Q: An asparagine on a target helix, hydrogen-bonding through both side chain and backbone, marks this site. The target is a cystatin domain-containing protein from Vibrio, possibly just one domain of it, and the binder is a nanobody, numbered sequentially.

Target: MNKVWLVSLTAIATLAGCSQATQPEKDPASISPMCRTEALAGGWSVSELTPEAQQAVDTLLNQMNTASKLKEVNEIRTQVVNGINYAIEFTLENDEVWHAVVYRNLRGDYMIDSVAQRGKLCP

Starting nanobody: QVQLQESGGGLVQPGGSLRLSCAASGSISGYPALGWYRQAPGKQREQVATIYSLGNTNYADSVKGRFTISRDNAKNTVYLQMNSLKPEDTAVYYCNAERLRKTGKVEESWGQGTQVTVSS

Folding the sequences together gives this model.
Amino acid sequence: MNKVWLVSLTAIATLAGCSQATQPEKDPASISPMCRTEALAGGWSVSELTPEAQQAVDTLLNQMNTASKLKEVNEIRTQVVNGINYAIEFTLENDEVWHAVVYRNLRGDYMIDSVAQRGKLCP
Amino acid sequence: QVQLQESGGGLVQPGGSLRLSCAASGSISGYPALGWYRQAPGKQREQVATIYSLGNTNYADSVKGRFTISRDNAKNTVYLQMNSLKPEDTAVYYCNAERLRKTGKVEESWGQGTQVTVSS
Repeated sequence: MNKVWLVSLTAIATLAGCSQATQPEKDPASISPMCRTEALAGGWSVSELTPEAQQAVDTLLNQMNTASKLKEVNEIRTQVVNGINYAIEFTLENDEVWHAVVYRNLRGDYMIDSVAQRGKLCP
Repeated sequence: QVQLQESGGGLVQPGGSLRLSCAASGSISGYPALGWYRQAPGKQREQVATIYSLGNTNYADSVKGRFTISRDNAKNTVYLQMNSLKPEDTAVYYCNAERLRKTGKVEESWGQGTQVTVSS
């Protein structure tokens, strides 16, 4: 399960009244788990628009409450968990780029795992 | 790509009802989004109602509670039940179907439109 990535930059500020706020990026080498290139069990891989991935996109479309229509699906990444996570980057007709995650359980039920967020899936 | 043909438009008095039909030339089950749009003279085309393959619906605020979209996959037809019609509903109504191509790009199919006129 991939979550909205908020990472704290707090390691050095021991006595200065630190913020524990998690930020999307900690440093240049800190990358969202879904964007890592390492091929490990439970890792993310770039996916084609398979029938199963299409159904993940359909689930996303079914839950979208936006006036702007979908223009294009830019990229899909999958992660094998107890089921499959589909991370979907897409562009709306207003040219905004967004991403979201759809989860498919072992029975084949699709559900939104994270709400759509502005921005590319991976830098 | 499916061909779409609207019917059921016409002239109606305020407060009246109409049911629009959109017949598809082929299966609509492969289209994740089907909808109705309308365009009044001098205005941009606007969404009226959308029905998704998984059953959720979305309506423009101006028609909520008065209009109902439905689909019949066996008949390859999409319907728009329009109740409590107002002069402001006067427009050409278009049926729309959307699907993703393998490239990830959205492909839209549009009908030719049917005129709805609500005279006051």

How do they meet?

A: All structures and binding effects here come from computation, not measurement. The nanobody's CDR2 loop lies against that asparagine, Asn62. Its CDR3 covers a largely hydrophobic target patch, hydrogen-bonds to the strand from Lys71 to Val73, and forms salt bridges with the target's Lys69.

Q: The first candidate has L54Q and K102G. CDR2's Leu54 rests against the target's Thr59 and Asn62; CDR3's Lys102 grazes its Leu49. Which way does predicted binding move?

A: Sharply downward, with no reliable pose. Polar glutamine may cover the helix poorly, or glycine may loosen CDR3.

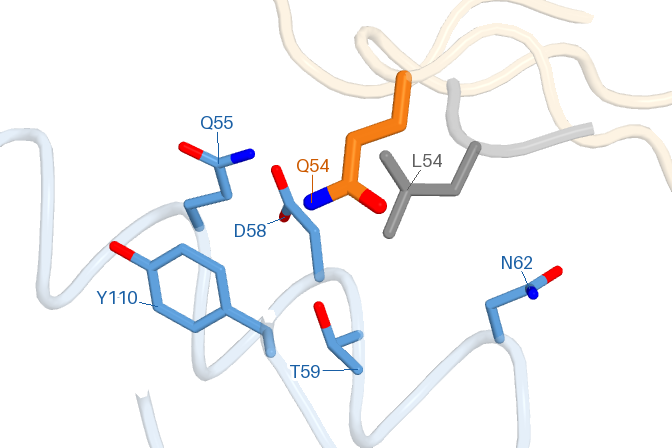
L54Q near the target's Thr59 and Asn62, with the old side chain gray, the new orange and target residues blue. Here and below, any dashes link polar atoms that lie close in one sampled model; some don't hold up in repeat predictions, and the text doesn't count them.

Q: Next come Y52H and N56Q in CDR2. Tyr52 touches the target's Asn62, and Asn56 hydrogen-bonds with it. Is this a predicted improvement on the incumbent, still the starting design?

A: No, a long step backward, leaving the placement uncertain. Glutamine keeps the amide but lengthens its reach, perhaps spoiling the bonding geometry; histidine could also contribute.

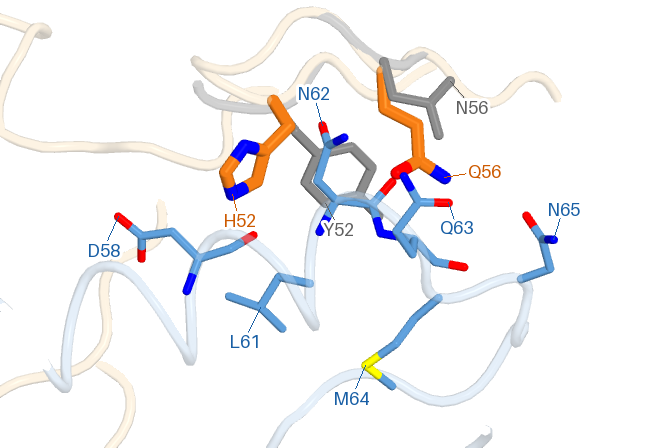
Y52H and N56Q overlaid on the earlier pose, near the target's Leu61 and Asn62.

Q: Take L54H with G55N, where Leu54 lies on the target helix and Gly55 skims its Asn62. These swaps would impair recognition. True?

A: True, predicted recognition suffers badly, and no convincing complex emerges. Glycine may allow a turn that asparagine strains, though the swaps aren't separated.

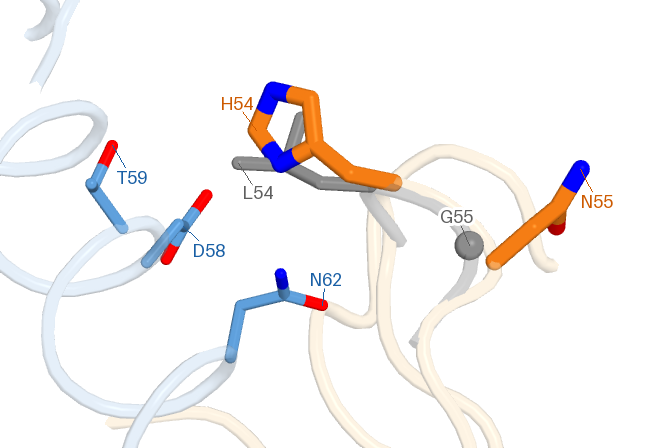
L54H and G55N overlaid on the earlier pose, beside the target's Asp58, Thr59 and Asn62.

Q: Y52T and N56H again replace the ring and amide that meet the target's Asn62. Where does modelled binding go?

A: Far downward, without a dependable pose. Threonine is much smaller than tyrosine, and histidine may not reproduce asparagine's hydrogen bonding.

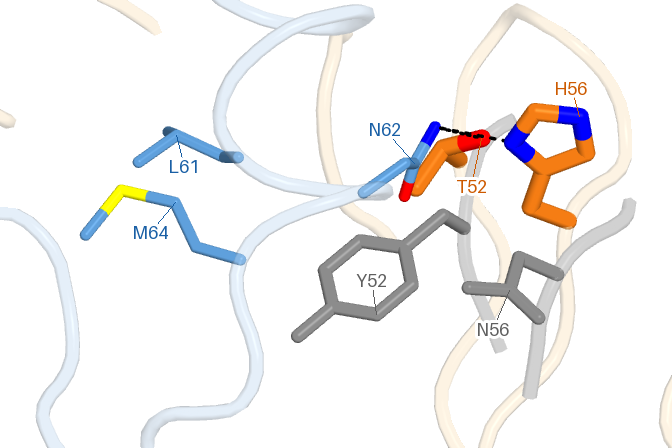
Y52T and N56H near the target's Leu61, Asn62 and Met64.

Q: N56I replaces that same amide. V106A shortens a CDR3 valine that touches the target's Leu70 and pairs backbones with its Lys71. Is the candidate expected to beat the incumbent?

A: No, it falls far behind and finds no clear docking position. Isoleucine's side chain cannot hydrogen-bond and alanine offers less hydrophobic surface, so both loops may lose their footing.

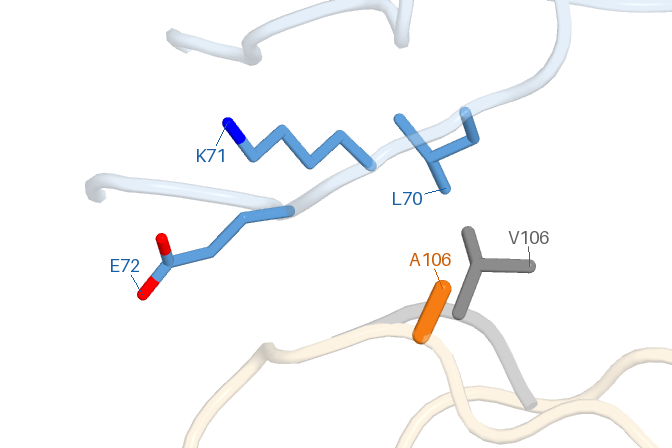
V106A beside the target's Leu70, Lys71 and Glu72.

Q: In CDR3, R99I changes a residue with no steady target contact, and K105R one lying against the target's Glu72. Recognition would suffer. True?

A: Not true; it is predicted to improve, and both swaps carry forward. Arg105 adds a salt bridge with Glu72, plausibly helped by its broad charged tip. Ile99 makes no lasting contact, but an indirect contribution remains possible.

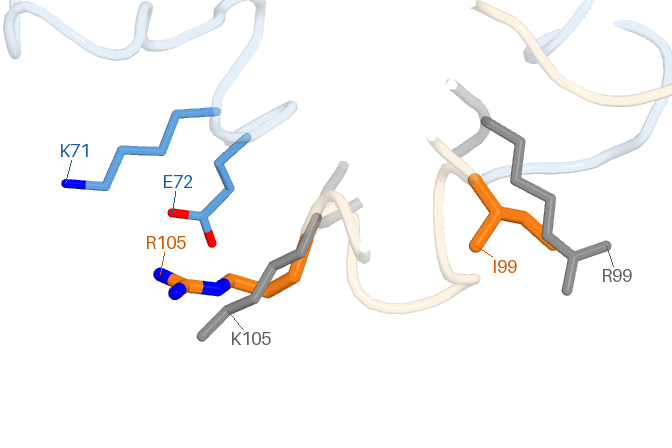
K105R and R99I with the target's Lys71 and Glu72.

Q: Now S53E and E108R. CDR2's Ser53 hydrogen-bonds to the target's Asp58. CDR3's Glu108 forms a salt bridge with its Lys69, close to its like-charged Glu93. Which direction is predicted?

A: Steeply downward, with the pose unresolved. Each swap puts like charges together, glutamate by Asp58 and arginine by Lys69, so either could be responsible.

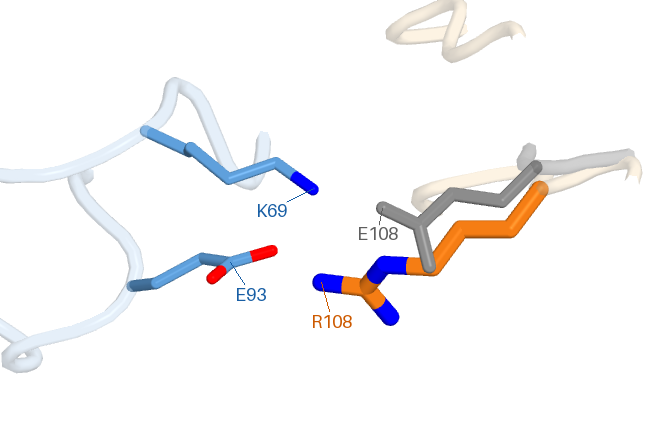
E108R overlaid on the earlier pose, near the target's Lys69 and Glu93.

Q: L54Y replaces the leucine spanning the target's Asp58, Thr59 and Asn62, while E108V replaces the glutamate paired with its Lys69. A predicted improvement?

A: No, a major setback, with no trustworthy placement. Valine would relieve repulsion from Glu93 but forfeit the salt bridge, and tyrosine may crowd the helix.

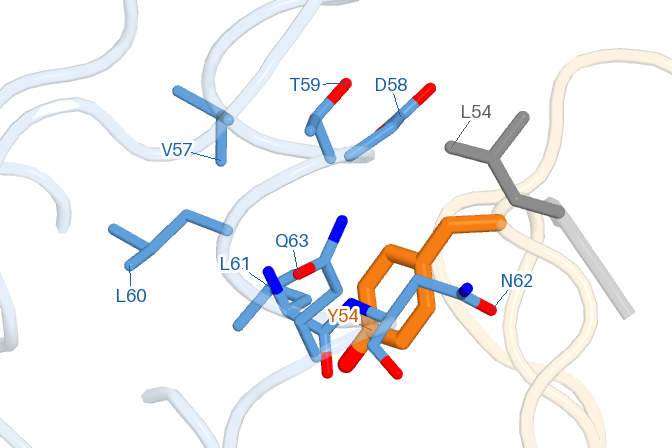
L54Y overlaid on the earlier pose, against the target's Asp58, Thr59 and Asn62.

Q: CDR1 takes G30N and P32I. Gly30 has no stable contact, and Pro32 only brushes the target's Gln54, Asp58 and Leu61. This would impair recognition. True?

A: Not true; predicted recognition improves greatly, making this the incumbent. Ile32 settles against Leu61, while Asn30 has no steady partner. Better hydrophobic packing is the likely reason, although both swaps could also reshape the loop.

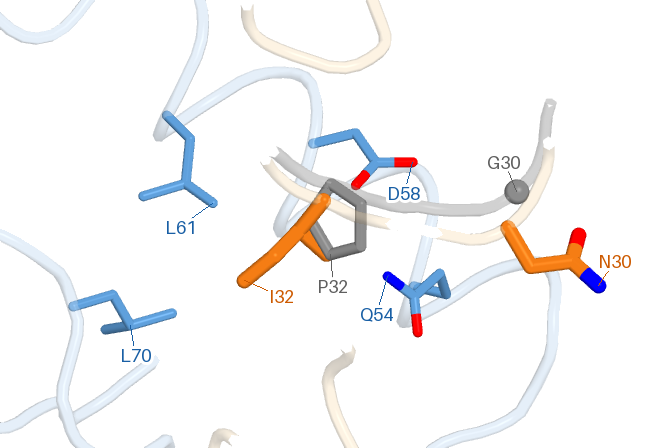
P32I and G30N near the target's Gln54, Asp58, Leu61 and Leu70.

Q: I32Y enlarges that isoleucine on the target's Leu61, and I99L changes a residue still out of contact. How does computed binding move?

A: Downward. Tyr32 reaches the target's Leu61 and Leu70, but hydrogen bonds disappear between framework Tyr37 and the target's Lys69, and between the binder's Gly55 and the target's Asn62. Either swap might shift the fit.

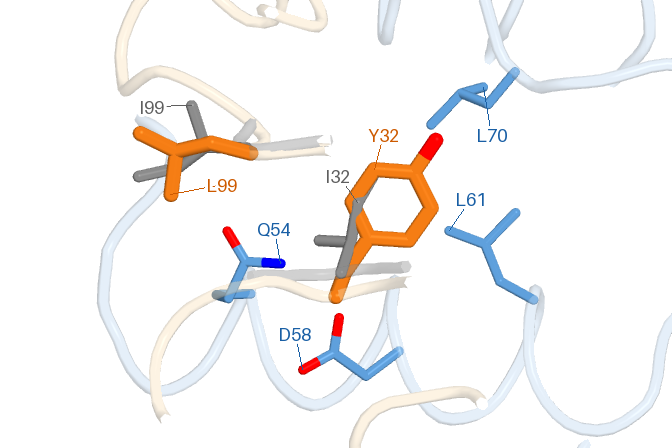
I32Y and I99L with the target's Leu61 and Leu70.

Q: G55S and G104Y replace glycines whose backbones hydrogen-bond to the target's Asn62 and Val73, respectively. Is an improvement expected?

A: No, roughly equal, so the incumbent stays. Both bonds survive. Tyr104 also touches the target's Leu49, Val73 and Ile76 and hydrogen-bonds to its Ser47 backbone. Those additions don't explain the unchanged result.

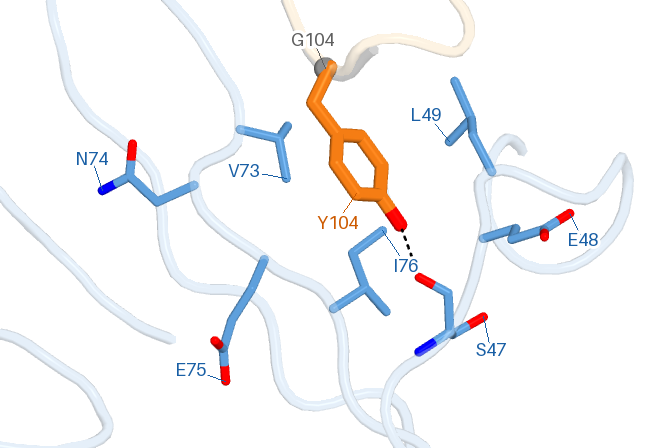
G104Y among the target's Ser47, Leu49, Val73 and Ile76.

Q: Consider I32L, at the contact with the target's Leu61, with L100F. CDR3's Leu100 nestles among the target's Leu49, Gln54, Val57 and Val73. Recognition would be impaired. True?

A: True, severely so in the prediction. Leu32 trades Leu61 for the target's Leu70, and Phe100 also gains Leu70 while losing Val57. New contacts form with the target's Gln54 and Gln55, but CDR2 loses packing and backbone bonds at its Asn62. The larger ring may tilt the nanobody, though Leu32 could share the blame.

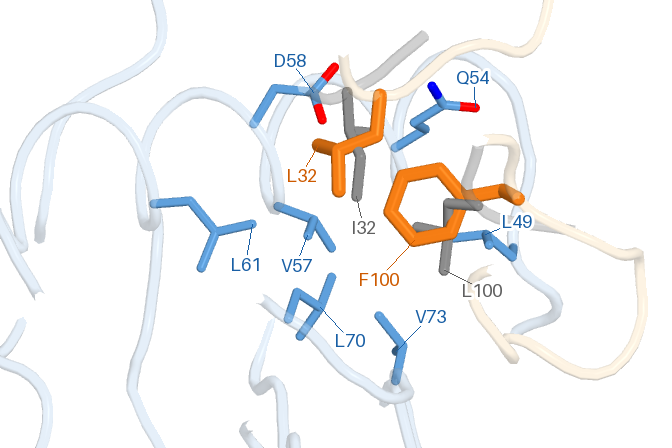
L100F and I32L with the target's Leu49, Val57, Leu61, Leu70 and Val73.

Q: I32Y returns, now with G104K. The old residues touch the target's Leu61 and bond to its Val73 backbone, respectively. Which way does predicted binding go?

A: Nowhere; it stays about flat. Tyr32 covers Leu61 and the target's Leu70, while Lys104 keeps the backbone bond and leans on its Leu49 and Val73. The binder's Tyr52 gains packing against the target's Asn62, and Arg105 loses it against Glu72. Gains and losses may cancel, so tyrosine at 32 needn't always bring a net loss.

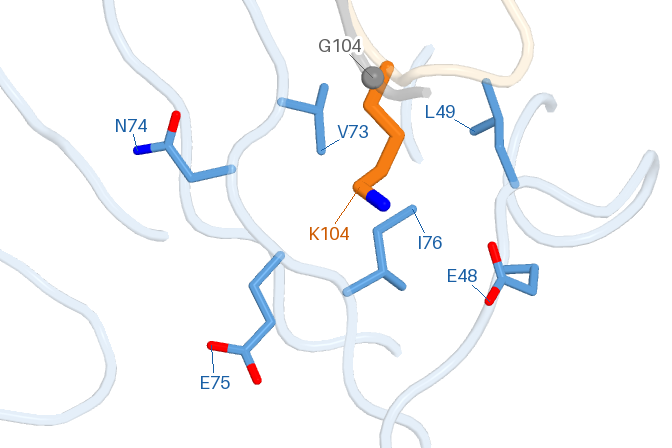
G104K beside the target's Leu49 and Val73.

Q: What about Y52L and K102R? In the incumbent, Tyr52 only grazes the target's Leu61 and Asn62, and Lys102 its Leu49. Is this predicted to do better?

A: Yes, an improvement, and both swaps stay. Leu52 sits against Leu61, Arg102 remains marginal, and the binder's Asn30 gains a backbone hydrogen bond to the target's Gln54. A snugger hydrophobic fit seems likely, though leucine's effect isn't isolated.

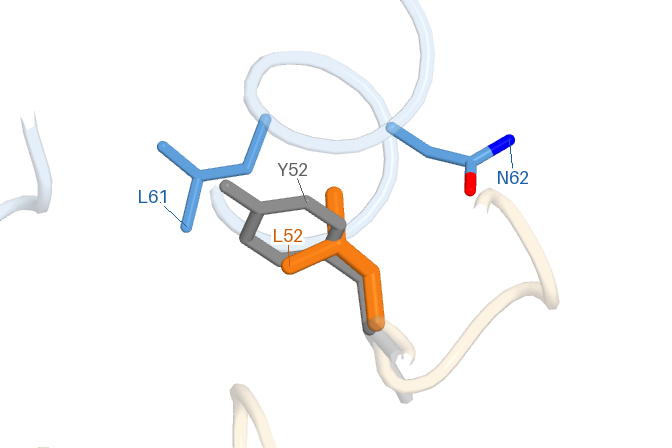
Y52L next to the target's Leu61 and Asn62.

Q: V106W replaces the valine against the target's Leu70 and Lys71, and E108L the glutamate paired with its Lys69. These would impair recognition. True?

A: True, the predicted loss is large, and no credible pose remains. Tryptophan may be too bulky beside the strand, and leucine cannot form the salt bridge.

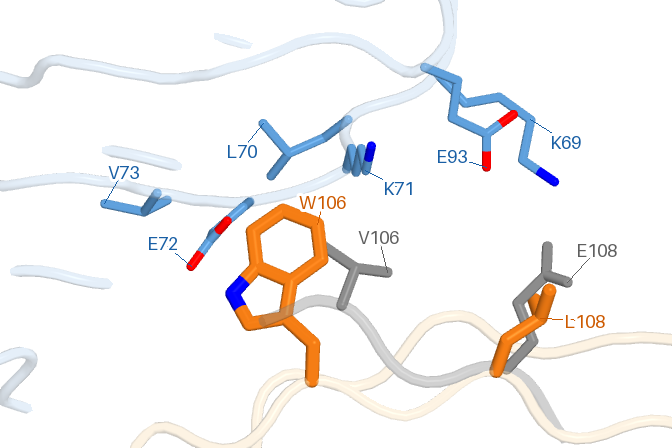
V106W and E108L overlaid on the earlier pose, near the target's Lys69, Leu70, Lys71 and Glu93.

Q: Next, I32L and L54F. Ile32 now touches the target's Leu61 and Leu70; Leu54 spans its Asp58, Thr59 and Asn62. Where does modelled binding head?

A: Downward. Both replacements keep those partners, and Phe54 gains a backbone hydrogen bond to Asn62 while the binder's Asn56 loses its own. The altered shapes may seat CDR2 less well, but the contacts don't settle it.

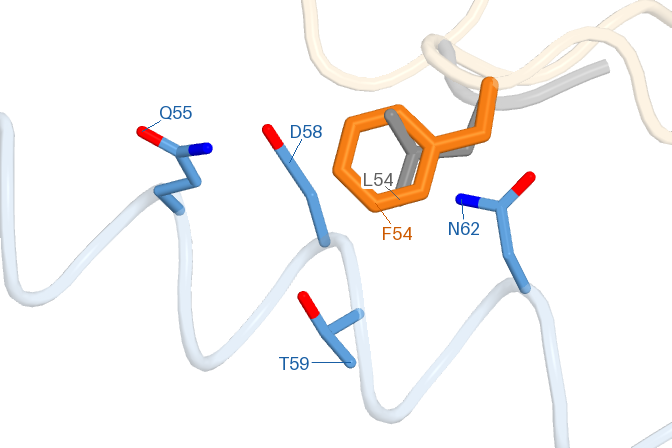
L54F against the target's Asp58, Thr59 and Asn62.

Q: L52I changes the leucine on the target's Leu61, and E108D shortens the acid paired with its Lys69. A predicted gain on the incumbent?

A: No, a step backward. Ile52 contacts the target's Asn62 instead of Leu61. Asp108 loses the salt bridge yet stays near the target's Glu93, probably keeping the repulsion without the attraction.

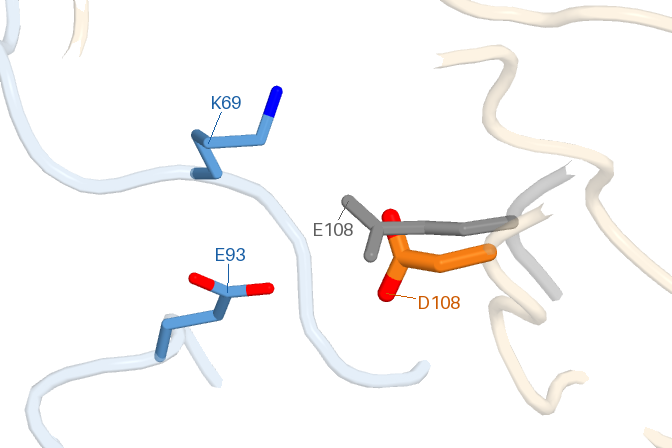
E108D with the target's Lys69 and Glu93.

Q: L54H and N56T replace the leucine lying along the target helix and the asparagine bonded to its Asn62. Recognition would suffer. True?

A: True, it is predicted to weaken. His54 keeps leucine's contacts, so histidine there can support a pose. Thr56 still hydrogen-bonds to Asn62, but the bonds involving backbone atoms are gone, which may account for the decline.

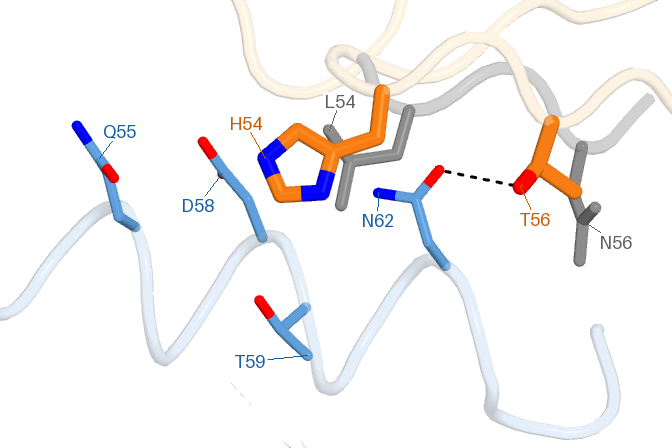
L54H and N56T near the target's Asp58, Thr59 and Asn62.

Q: Which design comes out best overall?

A: The one carrying G30N, P32I, Y52L, R99I, K102R and K105R. It is predicted to bind far better than the start, with a confidently modelled interface.

Final nanobody: QVQLQESGGGLVQPGGSLRLSCAASGSISNYIALGWYRQAPGKQREQVATILSLGNTNYADSVKGRFTISRDNAKNTVYLQMNSLKPEDTAVYYCNAEILRRTGRVEESWGQGTQVTVSS

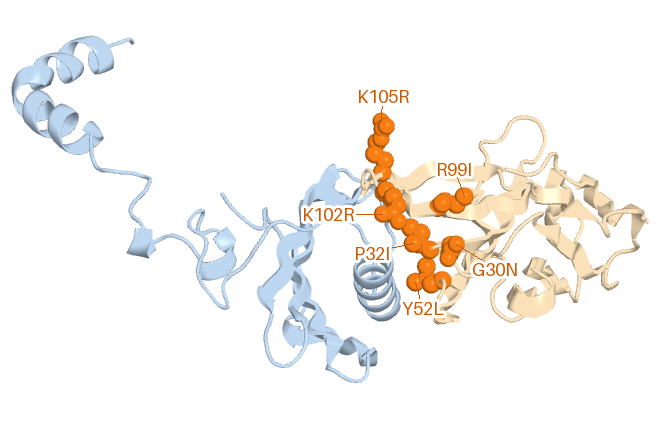
The whole final complex, with the target pale blue, the binder pale orange and side chains that differ from the start as orange spheres.

Q: What does this target want from a binder?

A: The predictions favor medium-sized aliphatic side chains on its hydrophobic surface: the binder's Ile32 and Leu52 against the target's Leu61, Leu100 among its Leu49, Val57 and Val73, and Val106 beside its Leu70. Along the helix, they favor Leu54 for cover and Asn56 for hydrogen bonds with the target's Asn62.

They also favor backbone pairing from binder positions 104 and 106 to the target strand, with glycine sufficient at 104. The target's Lys69 is best met by the binder's Glu98, Glu108 and Tyr37. Arg105 suits the target's Glu72, although the final model shows contact without the salt bridge.

The swaps always come in pairs, so individual verdicts remain inferences. Still, the predictions argue against aromatic bulk at binder positions 54, 100 and 106, an acid facing the target's Asp58, replacing Asn56, and shortening, neutralizing or reversing Glu108.